# Replacements in an antibody Fv designed against ferrous iron transport protein A

The target was ferrous iron transport protein A from the Terrabacteria group.

Target sequence: MTLDQLRQDDHATVVAVDSRGGDRRRLMDLGLLPGTKIRVHMKSPLGDPTAYLVRGSVVALRRSQARHIRIEAHDAQEPT

Starting heavy (HC) and light (LC) chains, each numbered sequentially: VH: QVQLQQPGTDLVKPGASVKLSCKASGYTFTDSTIHWVKQRPGQGLEWIGNINPGNGKVNQNEKFKNKATLTVDKSSSTAYMHLSSLTSEDSAVYYCAIGINGDDYWGQGTTLTVSS VL: DIVMTQSQKFMSTSVGDRVSVTCKASQNVLMMLAWYQQKPGQSPKALIYSADTRLSGVPDRFTGSGSGTDFTLTISDVQSEDLTEYFCEQELYLPFTFGGGTKLEIK

A model of the two together, with the target as the first chain:
């Protein structure tokens, strides 16, 4: 699945970044690397953009950016 | 045709409680989080909170934590906001709203009047 | 709470003009900003999301710009139906917060 499909409060691990060139570099500089854990911080009411928590930082991505990031999703069940 | 139906007006006495309704139709009720917004003349718009009808999760503005309680009834596709201990400060128009497929839909608003 | 400031509550303009409504956030909201229009007696309606992206059916005379703390809604070729009220809203941190509104008036 792709990152734009991740629901509010769900988390995932990044599998790959399929963007090219400068877009790929910018996403990787933001910490969107294979193996990185990521979760939805805040999904806007209209579904775009979405803010993600990546390595302790909040990063906002448009759907057009997030759909190029492949993920392996996990349930939103958080231990206390 | 997506619709959110709200009663147009409600008149209540100070100290009472009221349960405002927002009946959804034209989409899958559990697919969109429902937001509640308060509008007083001269005070602008205030976000009260939201509720995810799919899992019942509520996010709420701390300002309203002792004032408003958000619930849903999936069987009737209706969201509710319960307002307690009403004062004149609670006199306002209350909207429910959703986002679907890159569009927003709002109820027409309920005008709540808290009158002595 | 993040304070959203629309410094002008009223703006005078004429049909056919270009007008810009400003919105300033008290802290960085990235591009998690929406613009709403509200006509008298009606519910708000979203015009812009992601700071710069128009909703479907919104005329292209409406343009959103900015990021971080400073945002602008620009209306080119103002029409009579545009002479109403506009609010910005940040959507990065709870509680979501609105600007105080800017009302466009004739002249």
């Amino acid at each position: 699945m792709t990152l734009d499909q991740l629901r509010q409060d769900d988390h995932a691990t990044v599998v790959a970044v399929d963007s090219r060139g400068g877009d790929r570099r910018r996403l990787m500089d933001l910490g969107l690397l294979p193996g990185t854990k990521i979760r939805v911080h805040m999904k806007s009411p209209l579904g775009d953009p979405t803010a993600y928590l990546v390595r302790g930082s909040v990063v906002a991505l448009r759907r057009s950016q997030a759909r190029h990031i492949r993920i392996e999703a996990h349930d939103a069940q958080e231990p206390t | 045709q997506v619709q959110l139906q709200q009663p147009g007006t409600d008149l209540v006495k100070p100290g009472a409680s009221v349960k405002l309704s927002c009946k959804a139709s034209g989409y899958t009720f559990t697919d969109s989080t429902i937001h509640w917004v308060k509008q007083r003349p001269g005070q602008g718009l205030e976000w009260i909170g939201n509720i995810n009808p799919g899992n019942g999760k509520v996010n709420q503005n701390e300002k309203f934590k002792n004032k408003a309680t958000l619930t849903v009834d999936k069987s009737s596709s209706t969201a509710y906001m319960h307002l307690s201990s009403l004062t004149s400060e609670d006199s306002a128009v209350y909207y429910c709203a959703i986002g679907i497929n890159g569009d927003d839909y709002w109820g027409q608003g309920t005008t709540l009047t808290v009158s002595s | 709470d993040i304070v959203m400031t629309q410094s002008q509550k009223f703006m005078s303009t004429s049909v056919g003009d270009r007008v810009s409504v400003t919105c300033k956030a008290s802290q960085n909201v990235l591009m998690m900003l929406a613009w709403y229009q509200q006509k008298p007696g009606q519910s708000p309606k979203a015009l812009i999301y992601s700071a710069d992206t128009r909703l479907s059916g919104v005329p292209d005379r409406f343009t959103g710009s900015g990021s971080g703390t400073d945002f602008t809604l620009t209306i080119s070729d103002v029409q009579s139906e545009d002479l109403t009220e506009y609010f910005c809203e940040q959507e990065l941190y709870l509680p979501f917060t609105f600007g105080g509104g800017t009302k466009l008036e004739i002249k």

All structures and outcomes here were computed predictions, and none was confirmed by experiment.

## Trial 1: LC M31Y + LC M32R

LC M31Y + LC M32R underperformed the starting baseline in silico. In CDR-L1, LC M31 had rested against target A60, L61 and R62, and LC M32 against target P49, T50, A51 and A60. The variant adopted a different pose, hydrogen bonding to the target backbone from D4 to R7. LC R32 ended up near the positive target K43 and R63, probably an unfavorable pairing.

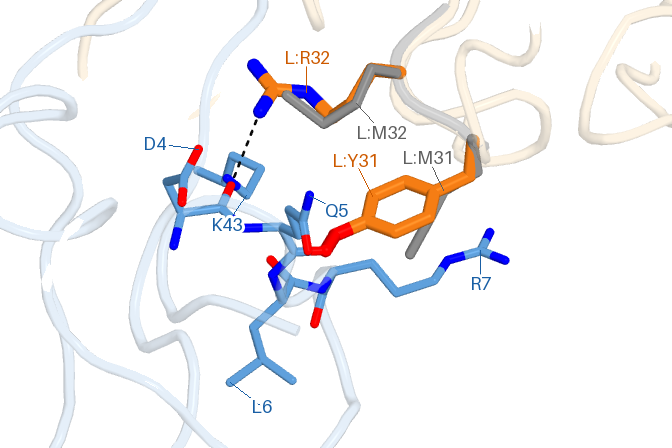
LC M31Y + LC M32R near target D4 to R7 and K43, with the old binder laid onto the new pose, old side chains gray, new ones orange and target residues blue. Each close-up shows one of several predicted models, with close polar atoms joined by dashes; the text follows the consensus of the predictions, so the two can differ.

## Trial 2: LC M31I

With LC M31I, the modelled interface improved, and this design became the baseline. Isoleucine kept the contact with target R62 and exchanged A60 and L61 for P49, while neighboring LC L30 gained target V59. A compact, branched side chain may have seated the loop more snugly.

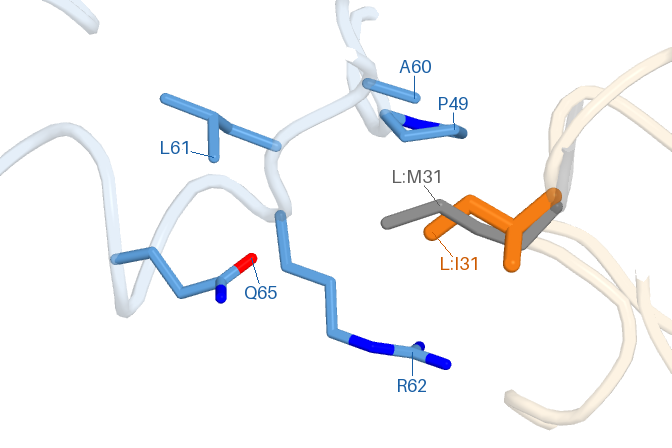
LC M31I beside target P49, A60, L61 and R62.

## Trial 3: HC K57N + LC F96W

The predicted effect of HC K57N + LC F96W was negative. In CDR-H2, neutral asparagine gave up the lysine's salt bridge to target D9 and only grazed that residue. In CDR-L3, tryptophan met target M42 and P45 as phenylalanine had. The lost charge pair was a plausible cause, though it was not isolated.

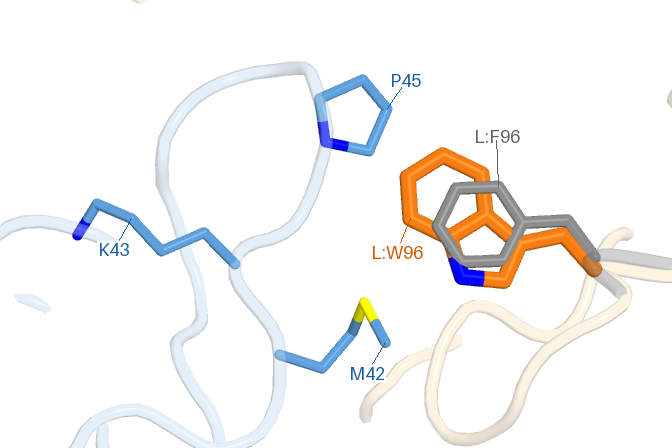
LC F96W beside target M42, K43 and P45.

## Trial 4: LC S50G + LC L92Y

LC S50G + LC L92Y was predicted to be severely damaging. LC S50 in CDR-L2 had touched target P49, and LC L92 in CDR-L3 had made a backbone hydrogen bond to target H41. The variant could not be placed reliably, leaving no new contacts to interpret.

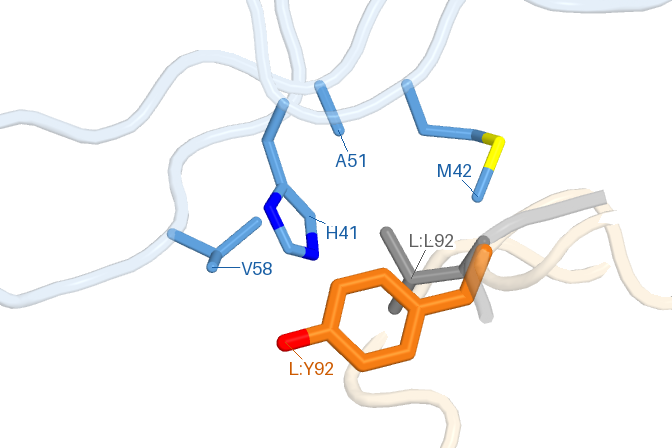
LC L92Y with target H41, M42, A51 and V58.

## Trial 5: HC D103V + LC L55Y

After HC D103V + LC L55Y, the modelled interface deteriorated sharply. HC position 103, in CDR-H3, only brushed target L46 before and after. LC Y55 in CDR-L2 still contacted target L46, but LC Y49 no longer did, suggesting that the larger ring disturbed the local fit.

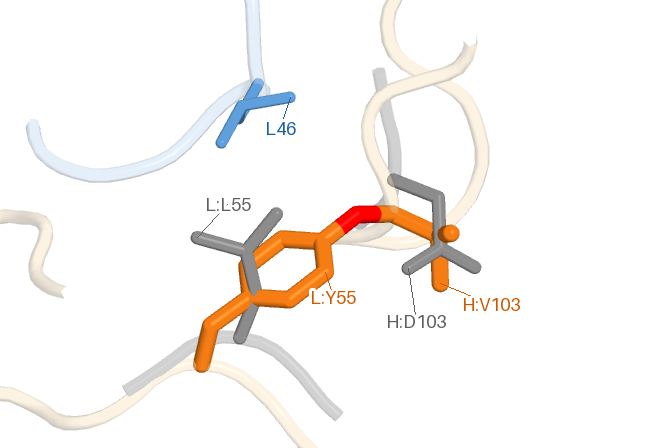
LC L55Y and HC D103V around target L46.

## Trial 6: HC D103Y + LC Y93E

HC D103Y + LC Y93E outperformed the baseline in silico, and both replacements were carried forward. In CDR-L3, LC Y93 had leaned against target H41, whereas glutamate hydrogen bonded to it, a natural role for a carboxylate beside histidine. HC Y103 remained at the fringe of target L46. The new bond may have helped, but neither replacement was tested alone.

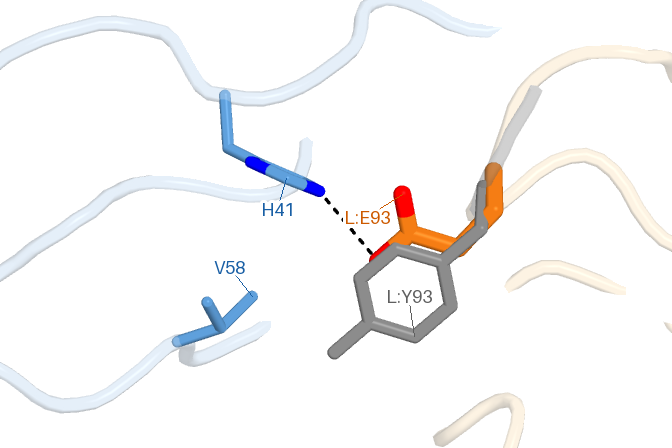
LC Y93E beside target H41 and V58.

## Trial 7: LC S50M + LC E93H

LC S50M + LC E93H had a strongly negative predicted effect. In this baseline, LC S50 touched target P49 and made a backbone hydrogen bond to target R62. Methionine spread across target D48, P49 and R62 but lost that bond, while LC H93 kept a hydrogen bond to target H41. Either the added bulk or the lost negative charge could have mattered.

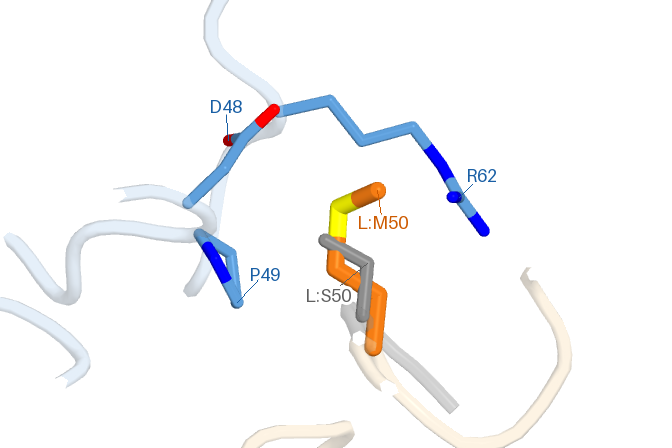
LC S50M among target D48, P49 and R62.

## Trial 8: HC H35Y

HC H35Y was predicted to be tolerated, with little change, so the baseline kept histidine. Both rings lay against target P45 from CDR-H1, and apparently either offered the proline a suitable surface.

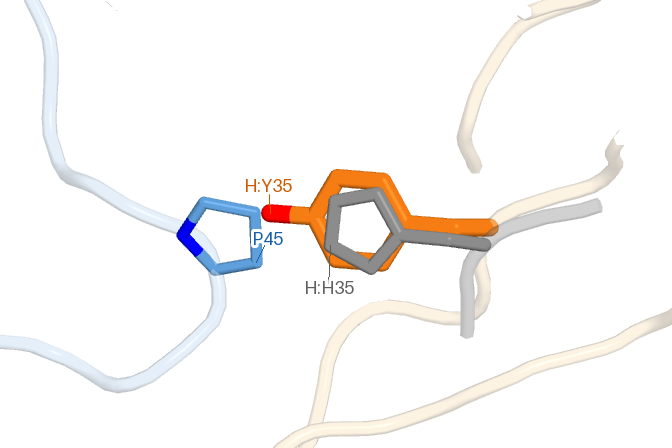
HC H35Y next to target P45.

## Trial 9: LC Y49F + LC F96A

LC Y49F + LC F96A greatly underperformed in silico. The framework residue LC F49 retained tyrosine's contacts with target L46 and D48. LC A96, however, lost the ring's contacts with target M42 and P45, and LC L30 lost target V59. Removing that aromatic surface seemed the likelier cause, although the pair left this unproven.

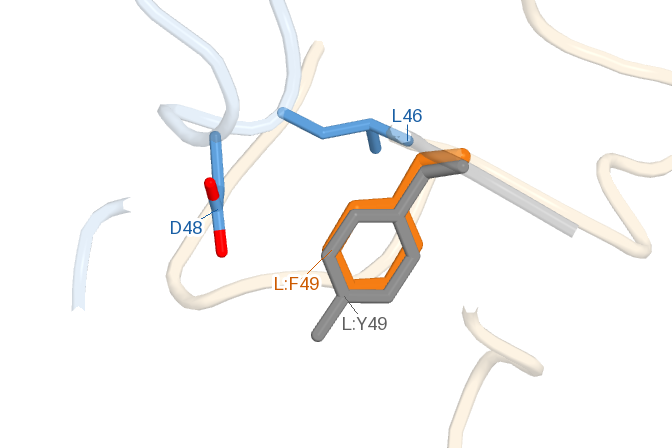
LC Y49F beside target L46 and D48.

## Trial 10: LC L92F

LC L92F made the modelled interface deteriorate. Leucine had only skimmed target H41, M42, A51 and V58 in this baseline. Phenylalanine pressed against target H41 and V58 and made a backbone hydrogen bond to the histidine, but LC E93 lost its own bond there. That loss may have outweighed the closer contact.

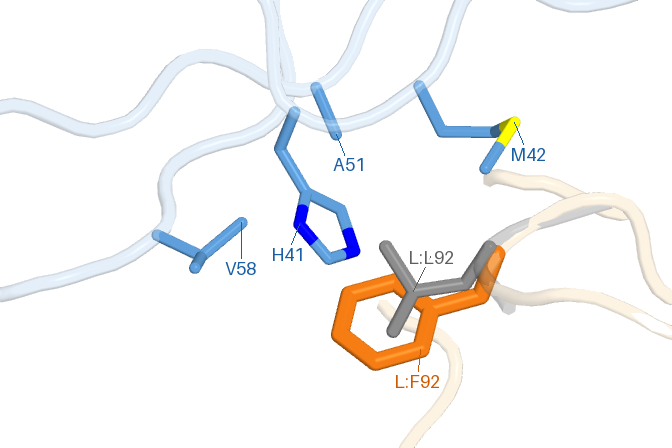
LC L92F among target H41, M42, A51 and V58.

## Trial 11: LC I31Q + LC L94Y

For LC I31Q + LC L94Y, the predicted effect was negative. Polar glutamine made only glancing contact with target P49 and R62, where isoleucine had nestled, and this perhaps explained the decline. In CDR-L3, LC Y94 preserved leucine's contact with target M42. A hydrogen bond gained between LC S50 and target R62 did not compensate.

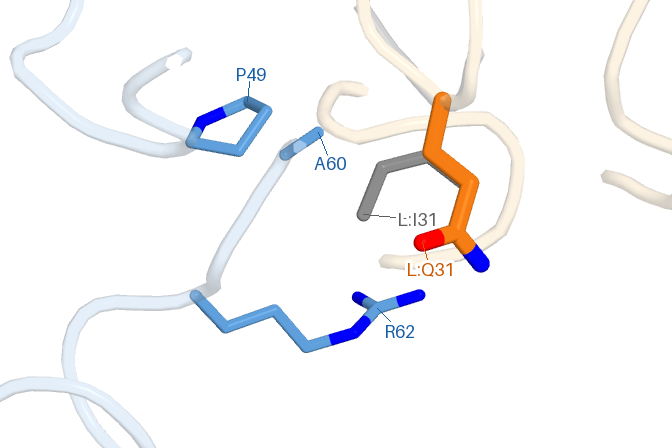
LC I31Q near target P49, A60 and R62.

## Trial 12: LC L30N + LC I31M

LC L30N + LC I31M was predicted to be highly damaging. LC L30 had covered target V58, V59 and A60, a hydrophobic stretch of strand, while asparagine reached only A60. The restored LC M31 kept target R62 but lost P49. Methionine had already trailed isoleucine there, so both replacements may have contributed.

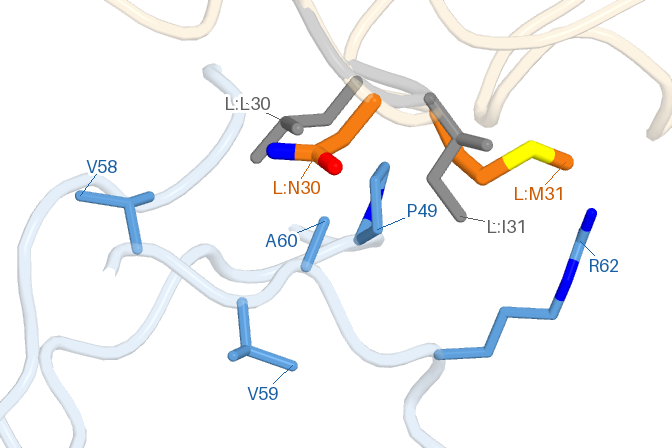
LC L30N + LC I31M with target P49, V58, V59, A60 and R62.

## Trial 13: LC E93D

LC E93D left the modelled interface essentially unchanged and was not adopted. Aspartate hydrogen bonded to target H41 as glutamate had, suggesting that either length of acidic side chain served.

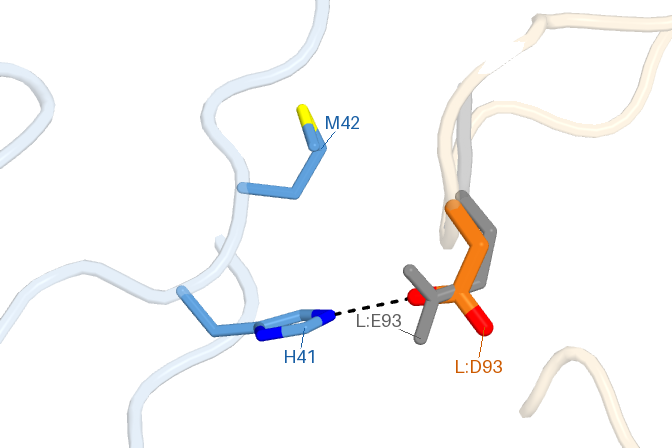
LC E93D beside target H41 and M42.

## Trial 14: LC L92D

The predicted effect of LC L92D was strongly negative. No dependable pose emerged, so new contacts could not explain it. Leucine had sat near target H41 and the nonpolar M42, A51 and V58, where burying a charge would probably be costly.

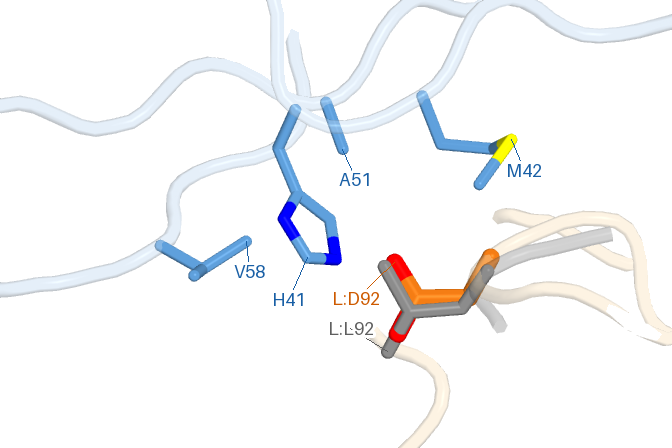
LC L92D laid onto the earlier design's pose, with target H41, M42, A51 and V58.

## Trial 15: LC S50K + LC L92Q

In silico, LC S50K + LC L92Q underperformed by a wide margin. Its placement on the target was uncertain. Judging from the old contacts, lysine may have brought bulk and positive charge too near target R62, while glutamine put a polar group in leucine's largely nonpolar surroundings.

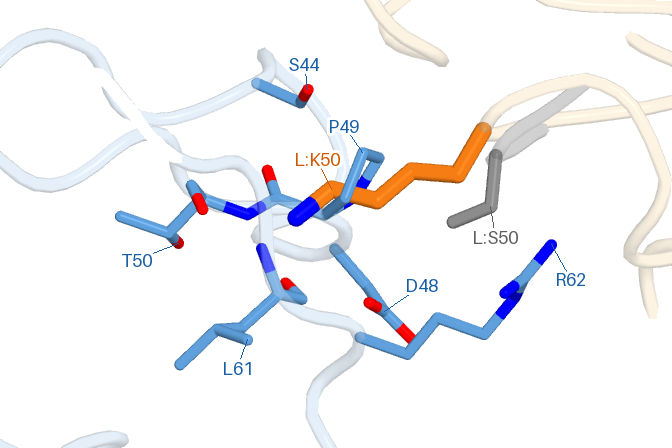
LC S50K laid onto the earlier design's pose, near target D48, P49 and R62.

## Trial 16: LC M32P

LC M32P was predicted to be damaging. Proline kept target P49 and A60 but lost methionine's contacts with target T50 and A51. It probably lacked the reach, and may also have constrained CDR-L1.

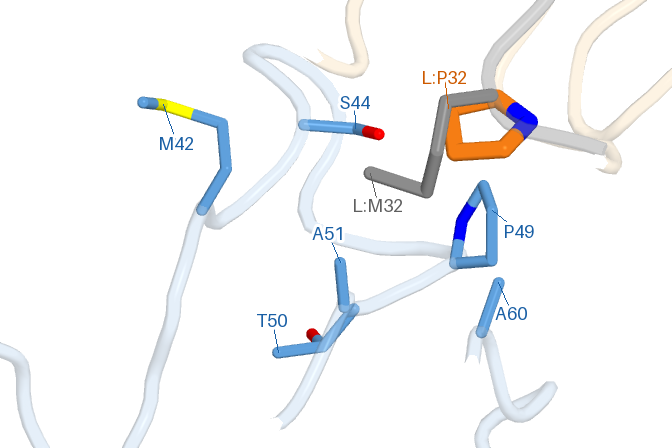
LC M32P near target P49, T50, A51 and A60.

## Trial 17: HC I100Y + LC L33F

HC I100Y + LC L33F was predicted to be advantageous and became the baseline. Neither position, in CDR-H3 and CDR-L1 respectively, touched the target consistently before or after, so the contacts did not explain the gain.

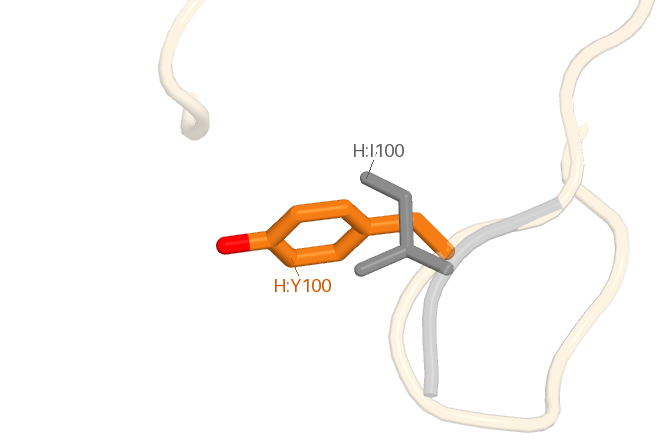
HC I100Y, with no target residue close enough to draw.

## The final design

The best design carried HC I100Y + HC D103Y + LC M31I + LC L33F + LC Y93E. It far outperformed the start in silico, and its interface was predicted with confidence.

Final sequences: VH: QVQLQQPGTDLVKPGASVKLSCKASGYTFTDSTIHWVKQRPGQGLEWIGNINPGNGKVNQNEKFKNKATLTVDKSSSTAYMHLSSLTSEDSAVYYCAIGYNGYDYWGQGTTLTVSS VL: DIVMTQSQKFMSTSVGDRVSVTCKASQNVLIMFAWYQQKPGQSPKALIYSADTRLSGVPDRFTGSGSGTDFTLTISDVQSEDLTEYFCEQELELPFTFGGGTKLEIK

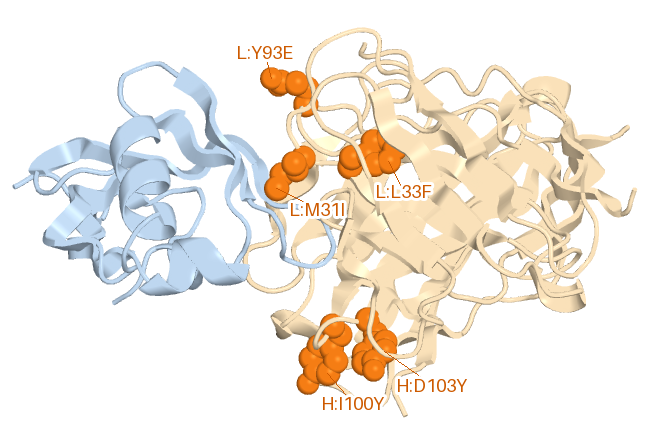
The final complex, with the target pale blue, the binder pale orange and side chains that differ from the start as orange spheres.

## What the predictions favored for this target

The light chain carried most of the modelled interface. The predictions favored hydrophobic side chains in CDR-L1: LC L30 along target V58 to A60, branched LC I31 against target P49 and R62, and long LC M32 across target P49 to A51. Target M42 and P45 were covered by aromatic LC F96, assisted by LC L94 and a histidine or tyrosine at HC position 35. LC Y49 and LC L55 met target L46.

Polar contacts completed the site. Target R62 received a salt bridge from LC D52 and hydrogen bonds from LC T53 and the small LC S50, while LC E91 bonded to target S44. Beside target H41, the predictions favored leucine at LC position 92 and either acidic residue at LC position 93.

Single replacements argued against aspartate or phenylalanine at LC position 92 and proline at LC position 32. Less certainly, paired replacements argued against polar or charged residues at LC positions 30 to 32, replacing LC S50, enlarging LC L55 and trimming away the LC F96 ring.